User: How does this starting minibinder sit on its target, a DUF721 domain-containing protein from Candidatus Kryptonia?

Target: MRKKGPTLLGEVLIELLKELGIEHKVKEEMALSCWGEVVGPYIARVSFAERVENGVLYVKVENPSWKHHLFMLRREIIKKINDHLKSNAIKEIVFIDVGQNFKNKV

Binder: DREEAREAARRLIRRMKRRARRKGEAFEEAFEEIREEIEEELEEAEDDEEEREELRLQLKMLSQAEKWFKSYQRKYLRLIRRFERRVLR

A model of the two together, with the target as the first chain:
């Protein structure tokens, strides 16, 4: 028996996650965990990926100025997230302004 | 009577626990087998960076799945134990 190749192994992994009923939760966690890597350290200091629901990524943002800036970039960010995960799991980002709840000082 | 019903309930609960553990063991074995295959392919994909990135993503996904599965199984076994305490009270 020889090697399976990346595509076949990926299909087997996905089928296993489906059998366990956890595929959705695993993909949600992966999308959340890649936020900082995708947007970079400066944006990661002023934002926090909170949850994913039905393909919508909810991101808390420090202030309205950053919220507006990130909203203007959201399509590019969605593409980067999905390219990073090799999926189309994220369809939209909702930015939530939480004011001074973030302690993002340099 | 009541004591006979309690004995039957004890047997049922023991079977539920045993089945849950055996199923968990089977999935843990499957996780390990897939991990070994991915790691072997990663070693053989030395010069193909696109293939290596795909395999690394699969390992990350597998690690998340293992974490969730272990947490889920602990919660399920706790639920069975809670059910046991209610039935055998």
């Amino acid at each position: 028996m020889r090697k399976k190749g990346p595509t076949l192994l990926g299909e087997v992994l996905i089928e296993l996650l489906k059998e366990l009923g956890i595929e959705h939760k695993v993909k949600e966690e992966m999308a959340l965990s890649c936020w900082g890597e995708v947007v970079g350290p400066y944006i990661a200091r002023v934002s926090f990926a909170e949850r994913v629901e039905n393909g919508v990524l909810y991101v808390k943002v420090e202030n309205p100025s950053w919220k507006h800036h990130l909203f203007m970039l959201r399509r590019e960010i969605i593409k980067k997230i999905n390219d990073h995960l090799k999926s189309n799991a994220i369809k939209e980002i909702v930015f939530i302004d939480v004011g001074q709840n973030f302690k993002n000082k340099v | 009577d009541r004591e006979e019903a309690r004995e039957a309930a004890r047997r049922l609960i023991r079977r539920m626990k045993r089945r849950a553990r055996r199923k968990g063991e089977a999935f843990e074995e499957a996780f390990e087998e897939i991990r070994e295959e991915i790691e072997e392919e990663l070693e053989e994909a030395e010069d193909d960076e696109e293939e290596r990135e795909e395999l690394r993503l699969q390992l990350k996904m597998l690690s998340q799945a293992e974490k969730w599965f272990k947490s889920y199984q602990r919660k399920y076994l706790r639920l069975i134990r809670r059910f046991e305490r209610r039935v055998l009270r």

Reply: Two binder helices cover a hydrophobic target surface. The first lies along target Leu9, Val12, Leu16 and Leu20; the second runs from target Pro6 past Leu13 and Met30 to Lys25. All structures and binding outcomes here are computed, not measured.

User: Take substitutions as the binder's and contact partners as the target's. What about p.Glu54Asp, where the second-helix glutamate touches Pro6 and Lys86?

Reply: Predicted affinity falls, and the candidate has no reliable pose. Aspartate keeps the charge but may be too short to reach those partners.

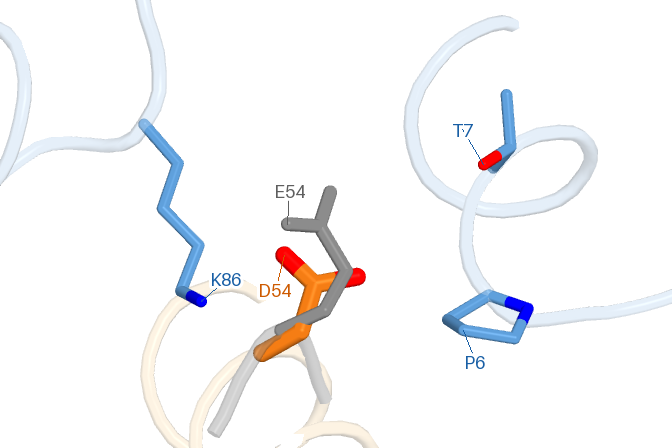
Binder p.Glu54Asp near target Pro6 and Lys86, with the old side chain gray, the new orange and target residues blue. The close-ups each come from a single predicted structure, whose polar contacts are dashed; a bond that most other predictions lack is treated as absent in the text.

User: And p.Glu44Gln, at a first-helix salt bridge to Arg2?

Reply: The candidate scores level with the parent sequence, which stays. Glutamine only grazes Arg2, suggesting the bridge matters little.

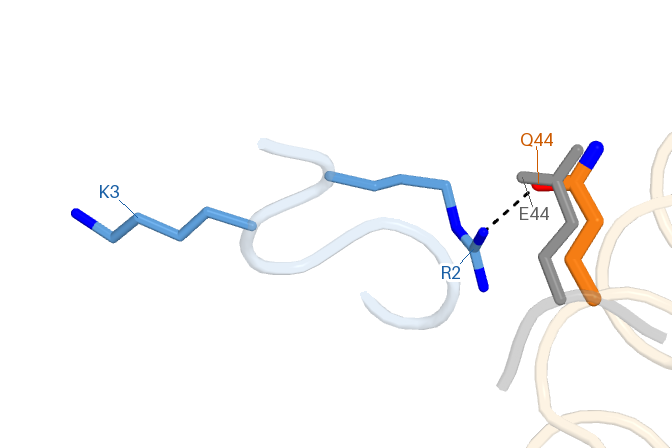
Binder p.Glu44Gln near target Arg2 and Lys3.

User: Second-helix Gln64 brushes Val26 and Glu29. What does p.Gln64Ile do?

Reply: Predicted affinity rises, making this the parent sequence. Isoleucine packs against Val26, Glu29 and Met30, probably covering hydrophobic surface better than an amide. Binder Lys60 also gains a hydrogen bond to Ser33.

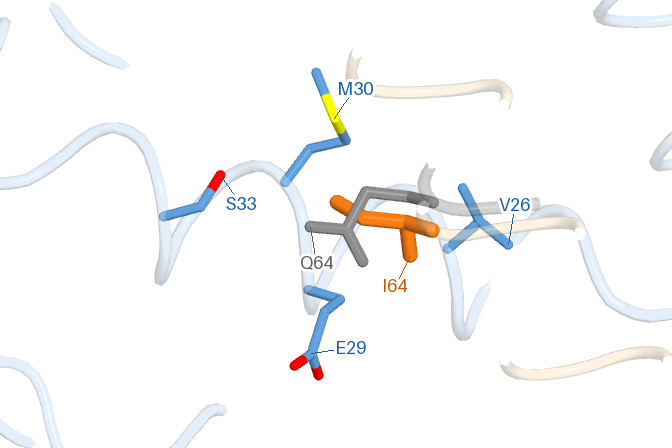
Binder p.Gln64Ile among target Val26, Glu29 and Met30.

User: Consider p.Phe31Arg, p.Leu55Glu and p.Ala65Val. First-helix Phe31 covers Leu16 and Leu20; on the second, Leu55 meets Pro6 and Ala65 skims Leu17, Ile22 and Val26.

Reply: This is predicted to bind far worse, without a dependable pose. Charges at hydrophobic contacts and crowding by valine are both plausible causes.

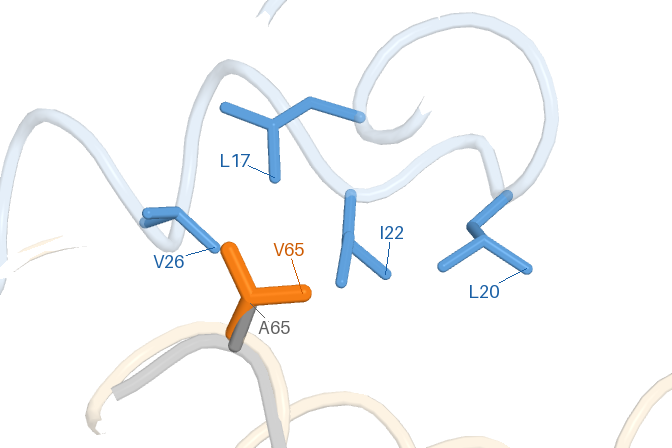
Binder p.Ala65Val near target Leu17, Ile22 and Val26.

User: What about p.Ala30Ser, p.Glu37Tyr and p.Ala65Pro? On the first helix, Ala30 touches Leu16 and binder Glu37 grazes Lys4 and Leu9.

Reply: The candidate scores far below the parent sequence, and its placement is uncertain. Proline may disrupt the second helix, though the others could contribute.

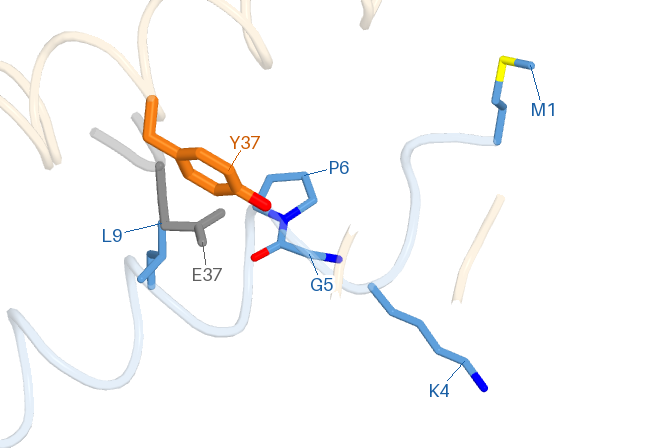
Binder p.Glu37Tyr near target Lys4 and Leu9.

User: Suppose we combine p.Ile34Ala, p.Glu41Leu and p.Glu54Gln. First-helix Ile34 contacts Val12 and Leu16, Glu41 rests on Leu9, and Glu54 now pairs with Lys86.

Reply: Predicted affinity drops, with no trustworthy pose. Less hydrophobic bulk at 34 or the missing charge at 54 could be responsible.

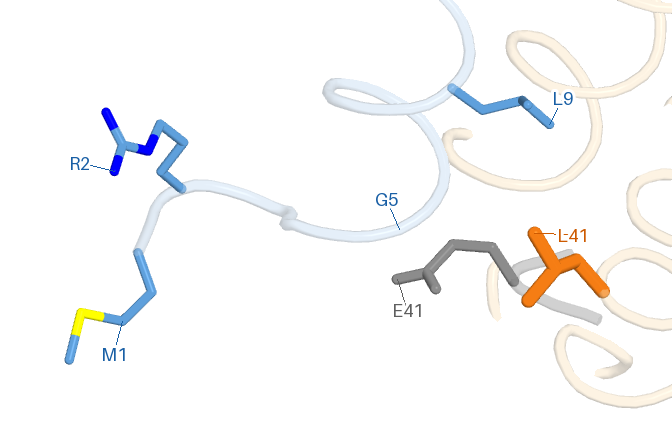
Binder p.Glu41Leu near target Gly5 and Leu9.

User: How about p.Phe27Ile, p.Glu37Asp and p.Lys60Thr? First-helix Phe27 covers Leu16 and Leu20, Glu37 grazes Lys4 and Leu9, and second-helix Lys60 meets Met30 and Ser33.

Reply: Predicted affinity holds steady, so the parent sequence stays. Isoleucine keeps only Leu20 and threonine hardly reaches Ser33, but new packing on Leu9 and Leu13 may compensate.

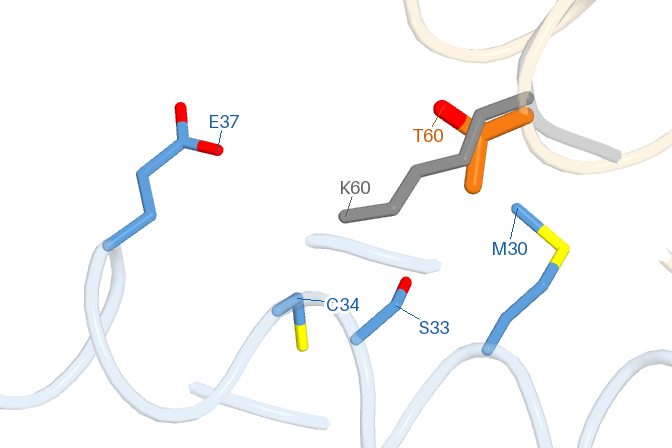
Binder p.Lys60Thr near target Met30 and Ser33.

User: And p.Ile38Val, p.Lys60Glu and p.Phe69Ile? First-helix Ile38 skims Leu9, Lys60 hydrogen-bonds to Ser33, and second-helix Phe69 touches Leu20.

Reply: The candidate is predicted to bind worse. Valine packs on Leu9, and isoleucine on Leu20 and Ile22. Glutamate keeps Ser33 but loses Met30, and may repel target Glu37.

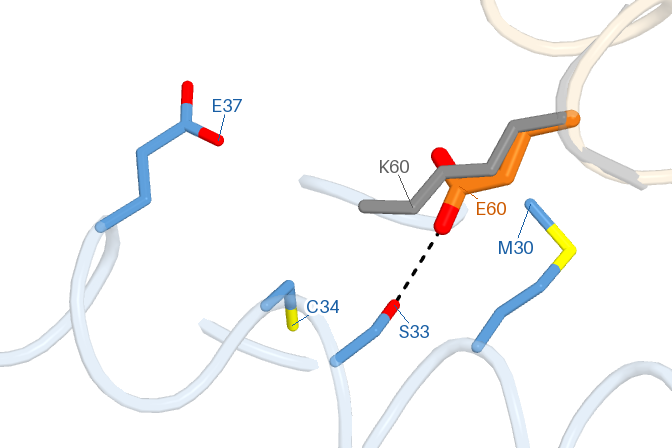
Binder p.Lys60Glu near target Met30, Ser33 and Glu37.

User: What of p.Ile34Leu with p.Ile38Tyr, where the isoleucines contact Val12 and Leu16, and faintly Leu9, respectively?

Reply: The pair scores above the parent sequence and replaces it. Leucine contacts Val12 and Leu13, while tyrosine packs on Leu9 and hydrogen-bonds to its backbone. They probably fit this stretch more closely, though their contributions cannot be separated.

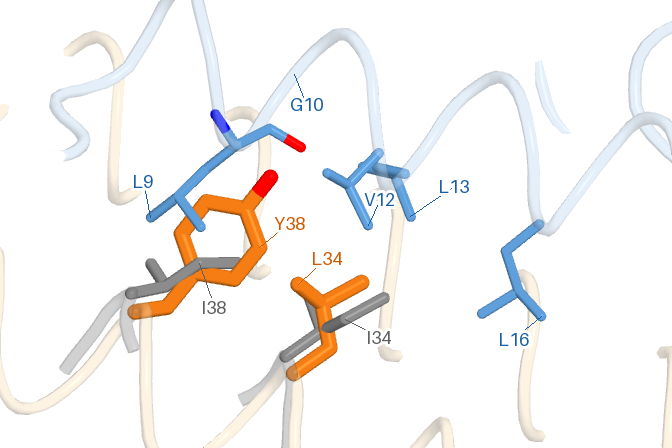
Binder p.Ile34Leu and p.Ile38Tyr near target Leu9, Val12 and Leu13.

User: Take p.Leu34Gln, p.Glu54Met and p.Ile64Leu. Leu34 covers Val12 and Leu13, Glu54 meets Pro6 and Lys86, and Ile64 contacts Val26, Glu29 and Met30.

Reply: Predicted affinity falls sharply, leaving no credible pose. A polar group among hydrophobic residues and a lost salt bridge are likely liabilities.

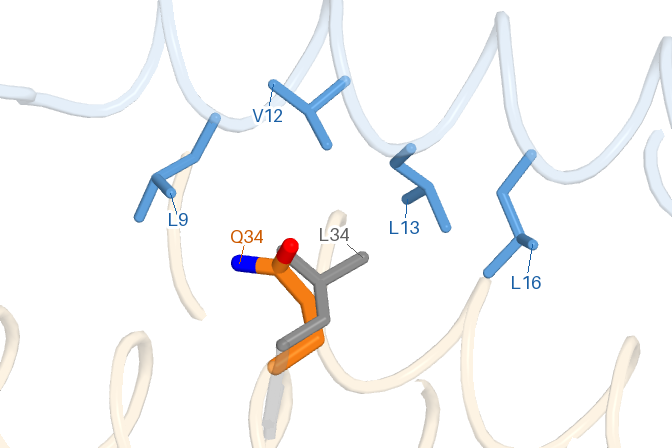
Binder p.Leu34Gln, overlaid on the earlier pose, near target Val12 and Leu13.

User: Binder Glu37 now touches Leu9 and forms a salt bridge with Lys4. What does p.Glu37Leu do?

Reply: Predicted binding is essentially unchanged, and the parent sequence stays. Leucine retains only Leu9, so the bridge seems dispensable.

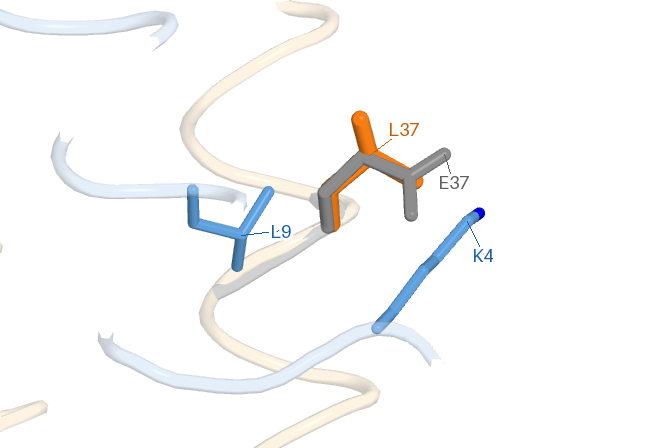
Binder p.Glu37Leu near target Lys4 and Leu9.

User: And p.Ala30Phe, p.Tyr38Val and p.Phe69Ala? Those residues brush Leu16, bond to Leu9 and rest on Leu20, respectively.

Reply: The candidate is predicted to bind much worse and has no reliable placement. Valine cannot make tyrosine's hydrogen bond, alanine may uncover Leu20, and phenylalanine may crowd Leu16.

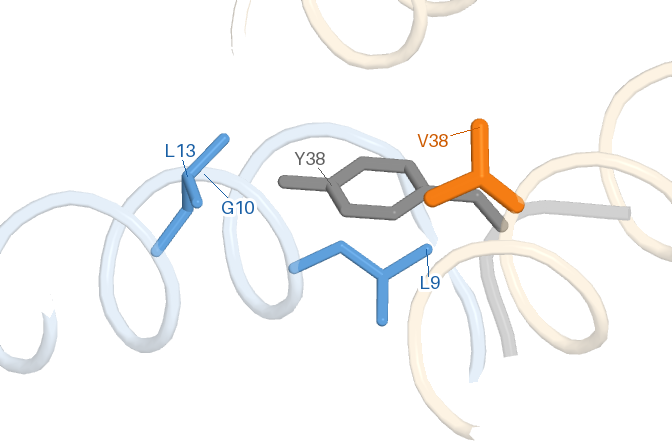
Binder p.Tyr38Val near target Leu9, Gly10 and Leu13.

User: What about p.Lys60Arg, p.Ala65Gly and p.Phe69Met? Lys60 meets Met30 and Ser33, Ala65 skims Leu17, Ile22 and Val26, and Phe69 touches Leu20.

Reply: Predicted affinity rises, and this becomes the parent sequence. Arginine keeps lysine's contacts, adding a hydrogen bond to the Ser33 backbone and a salt bridge to target Glu37. Glycine still skims its neighbors, methionine keeps Leu20, and binder Tyr72 gains Ile22. Arginine's network is a plausible reason, but is not tested alone.

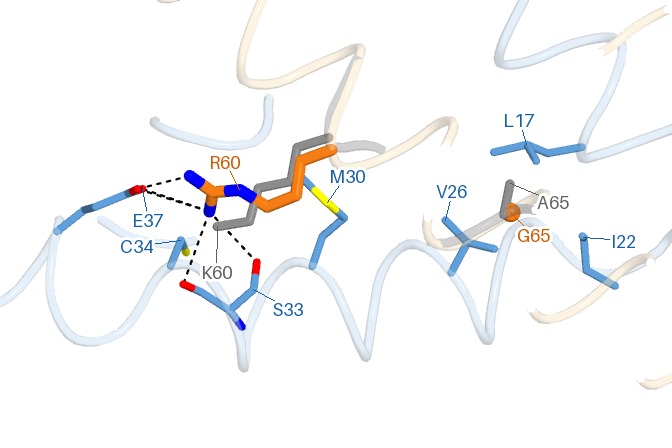
Binder p.Lys60Arg and p.Ala65Gly near target Leu17, Val26, Ser33 and Glu37.

User: Consider p.Phe31Leu, p.Leu55Ile and p.Lys67Asn. Phe31 spans Leu16, Leu17 and Leu20, Leu55 meets Pro6, and second-helix Lys67 pairs with Glu29.

Reply: It scores below the parent sequence. Isoleucine keeps Pro6, but leucine merely grazes Leu13 and Leu16, and asparagine loses the salt bridge. Either loss could matter.

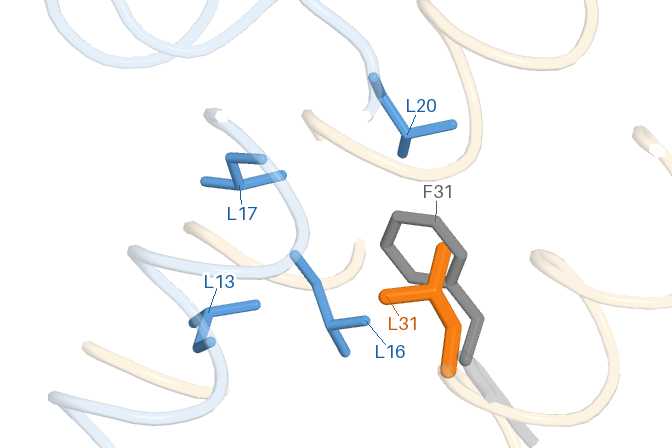
Binder p.Phe31Leu near target Leu16, Leu17 and Leu20.

User: And p.Glu41Ala, p.Glu43Ala and p.Glu51Ala? Glu41 hydrogen-bonds to the Lys4 and Gly5 backbone, nearby Glu43 has no lasting partner, and second-helix Glu51 meets Lys3 and Pro6.

Reply: Predicted affinity barely moves, so the parent sequence stays. The hydrogen bonds and Lys3 salt bridge vanish, while Ala51 keeps Pro6. Polar contacts with this probably flexible target tail seem to add little.

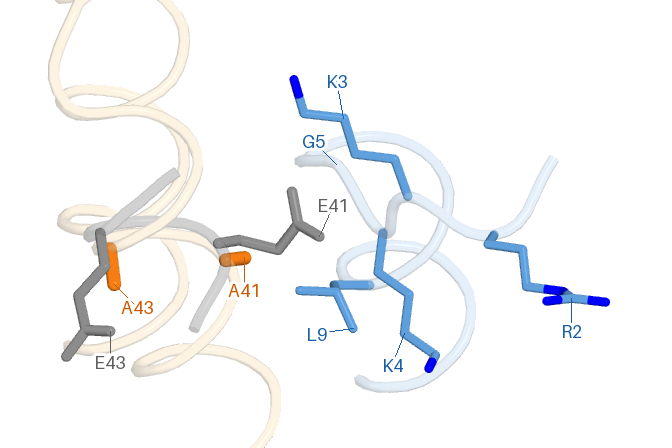
Binder p.Glu41Ala and p.Glu43Ala near target Lys3, Lys4 and Gly5.

User: Gly65 lies lightly against Leu17, Ile22 and Val26. What does p.Gly65Phe do?

Reply: Predicted affinity falls steeply, with no convincing pose. The helix probably sits too close to admit a ring, consistent with the valine and proline candidates.

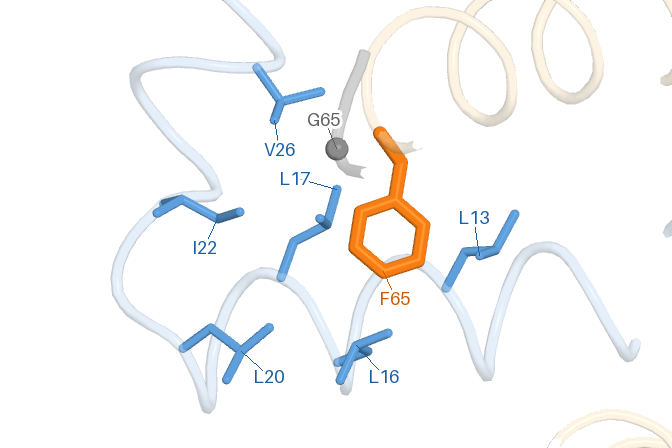
Binder p.Gly65Phe among target Leu17, Ile22 and Val26.

User: What about p.Lys17Arg with p.Glu37Leu? First-helix Lys17 has no steady target contact, and binder Glu37 pairs with Lys4.

Reply: The candidate scores about even with the parent sequence, which is kept. Arginine finds no partner and leucine trades Lys4 for Leu9, again suggesting that bridge is optional.

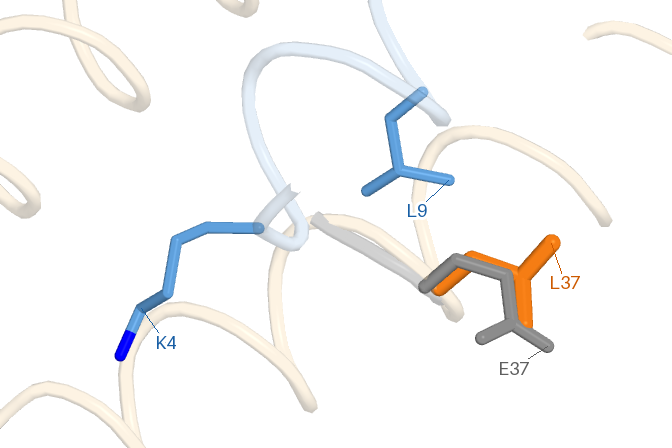
Binder p.Glu37Leu near target Lys4 and Leu9.

User: And p.Lys23Trp with p.Leu57Phe? First-helix Lys23 lacks a stable partner, while second-helix Leu57 contacts Met30, His84 and Leu85.

Reply: This is predicted to bind far worse. Tryptophan gains Leu20 and phenylalanine keeps all of leucine's partners, so the contacts do not explain the drop.

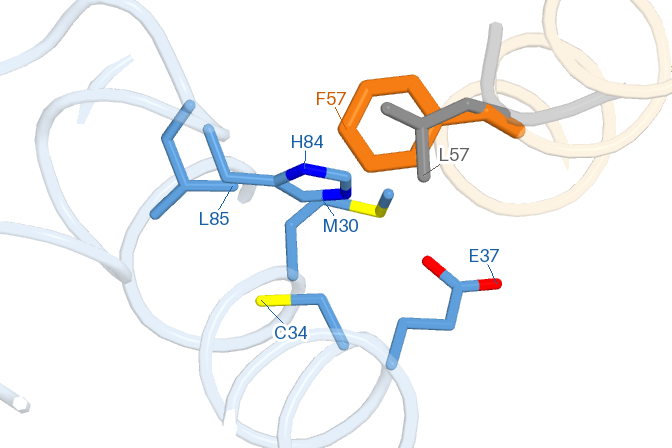
Binder p.Leu57Phe near target Met30, His84 and Leu85.

User: How about p.Phe31Val with p.Gln58Phe? Phe31 spans Leu16, Leu17 and Leu20, and second-helix Gln58 hydrogen-bonds to the Pro6 and Gly10 backbone.

Reply: The candidate scores far below the parent sequence. Valine loses steady target contact, and phenylalanine rests on Gly10 without those hydrogen bonds. Both losses probably hurt.

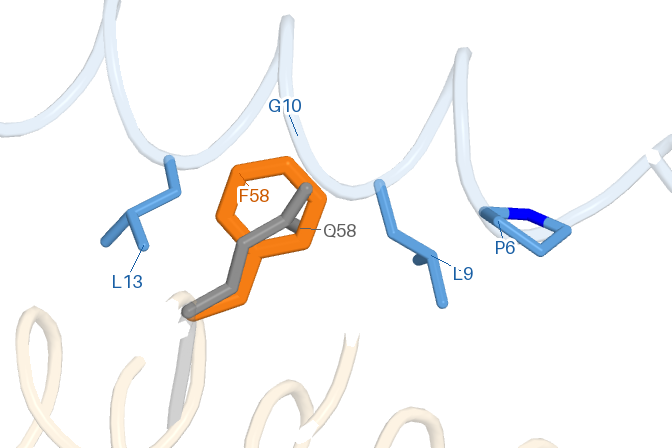
Binder p.Gln58Phe near target Pro6 and Gly10.

User: Which design is best overall, and what does this target want?

Reply: The best carries p.Ile34Leu, p.Ile38Tyr, p.Lys60Arg, p.Gln64Ile, p.Ala65Gly and p.Phe69Met. It is predicted to bind far better than the start, with a confidently modelled interface.

Sequence: DREEAREAARRLIRRMKRRARRKGEAFEEAFEELREEYEEELEEAEDDEEEREELRLQLRMLSIGEKWMKSYQRKYLRLIRRFERRVLR

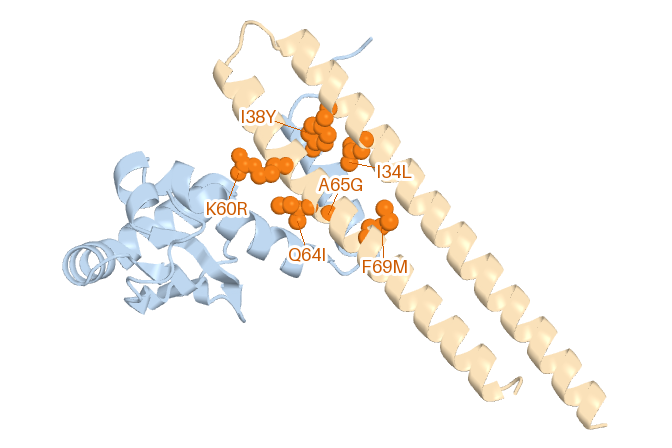
The final complex, with the target pale blue, the binder pale orange and side chains differing from the start as orange spheres.

The predictions favor hydrophobic coverage by binder Phe31, Leu34, Leu57, Met61, Ile64 and Met69, across the target surface from Val12 to Met30. They also favor binder Tyr38 and Gln58 bonding to target backbone, Glu54 reaching target Lys86, and Arg60 engaging target Ser33 and Glu37. Salt bridges to the target's N-terminal tail appear optional.

They disfavor bulk at binder position 65 and shortening Glu54. Less certainly, since these come from combined substitutions, they argue against replacing Phe31, putting small or polar residues at 34, an acid at 60, or rings at 57 and 58.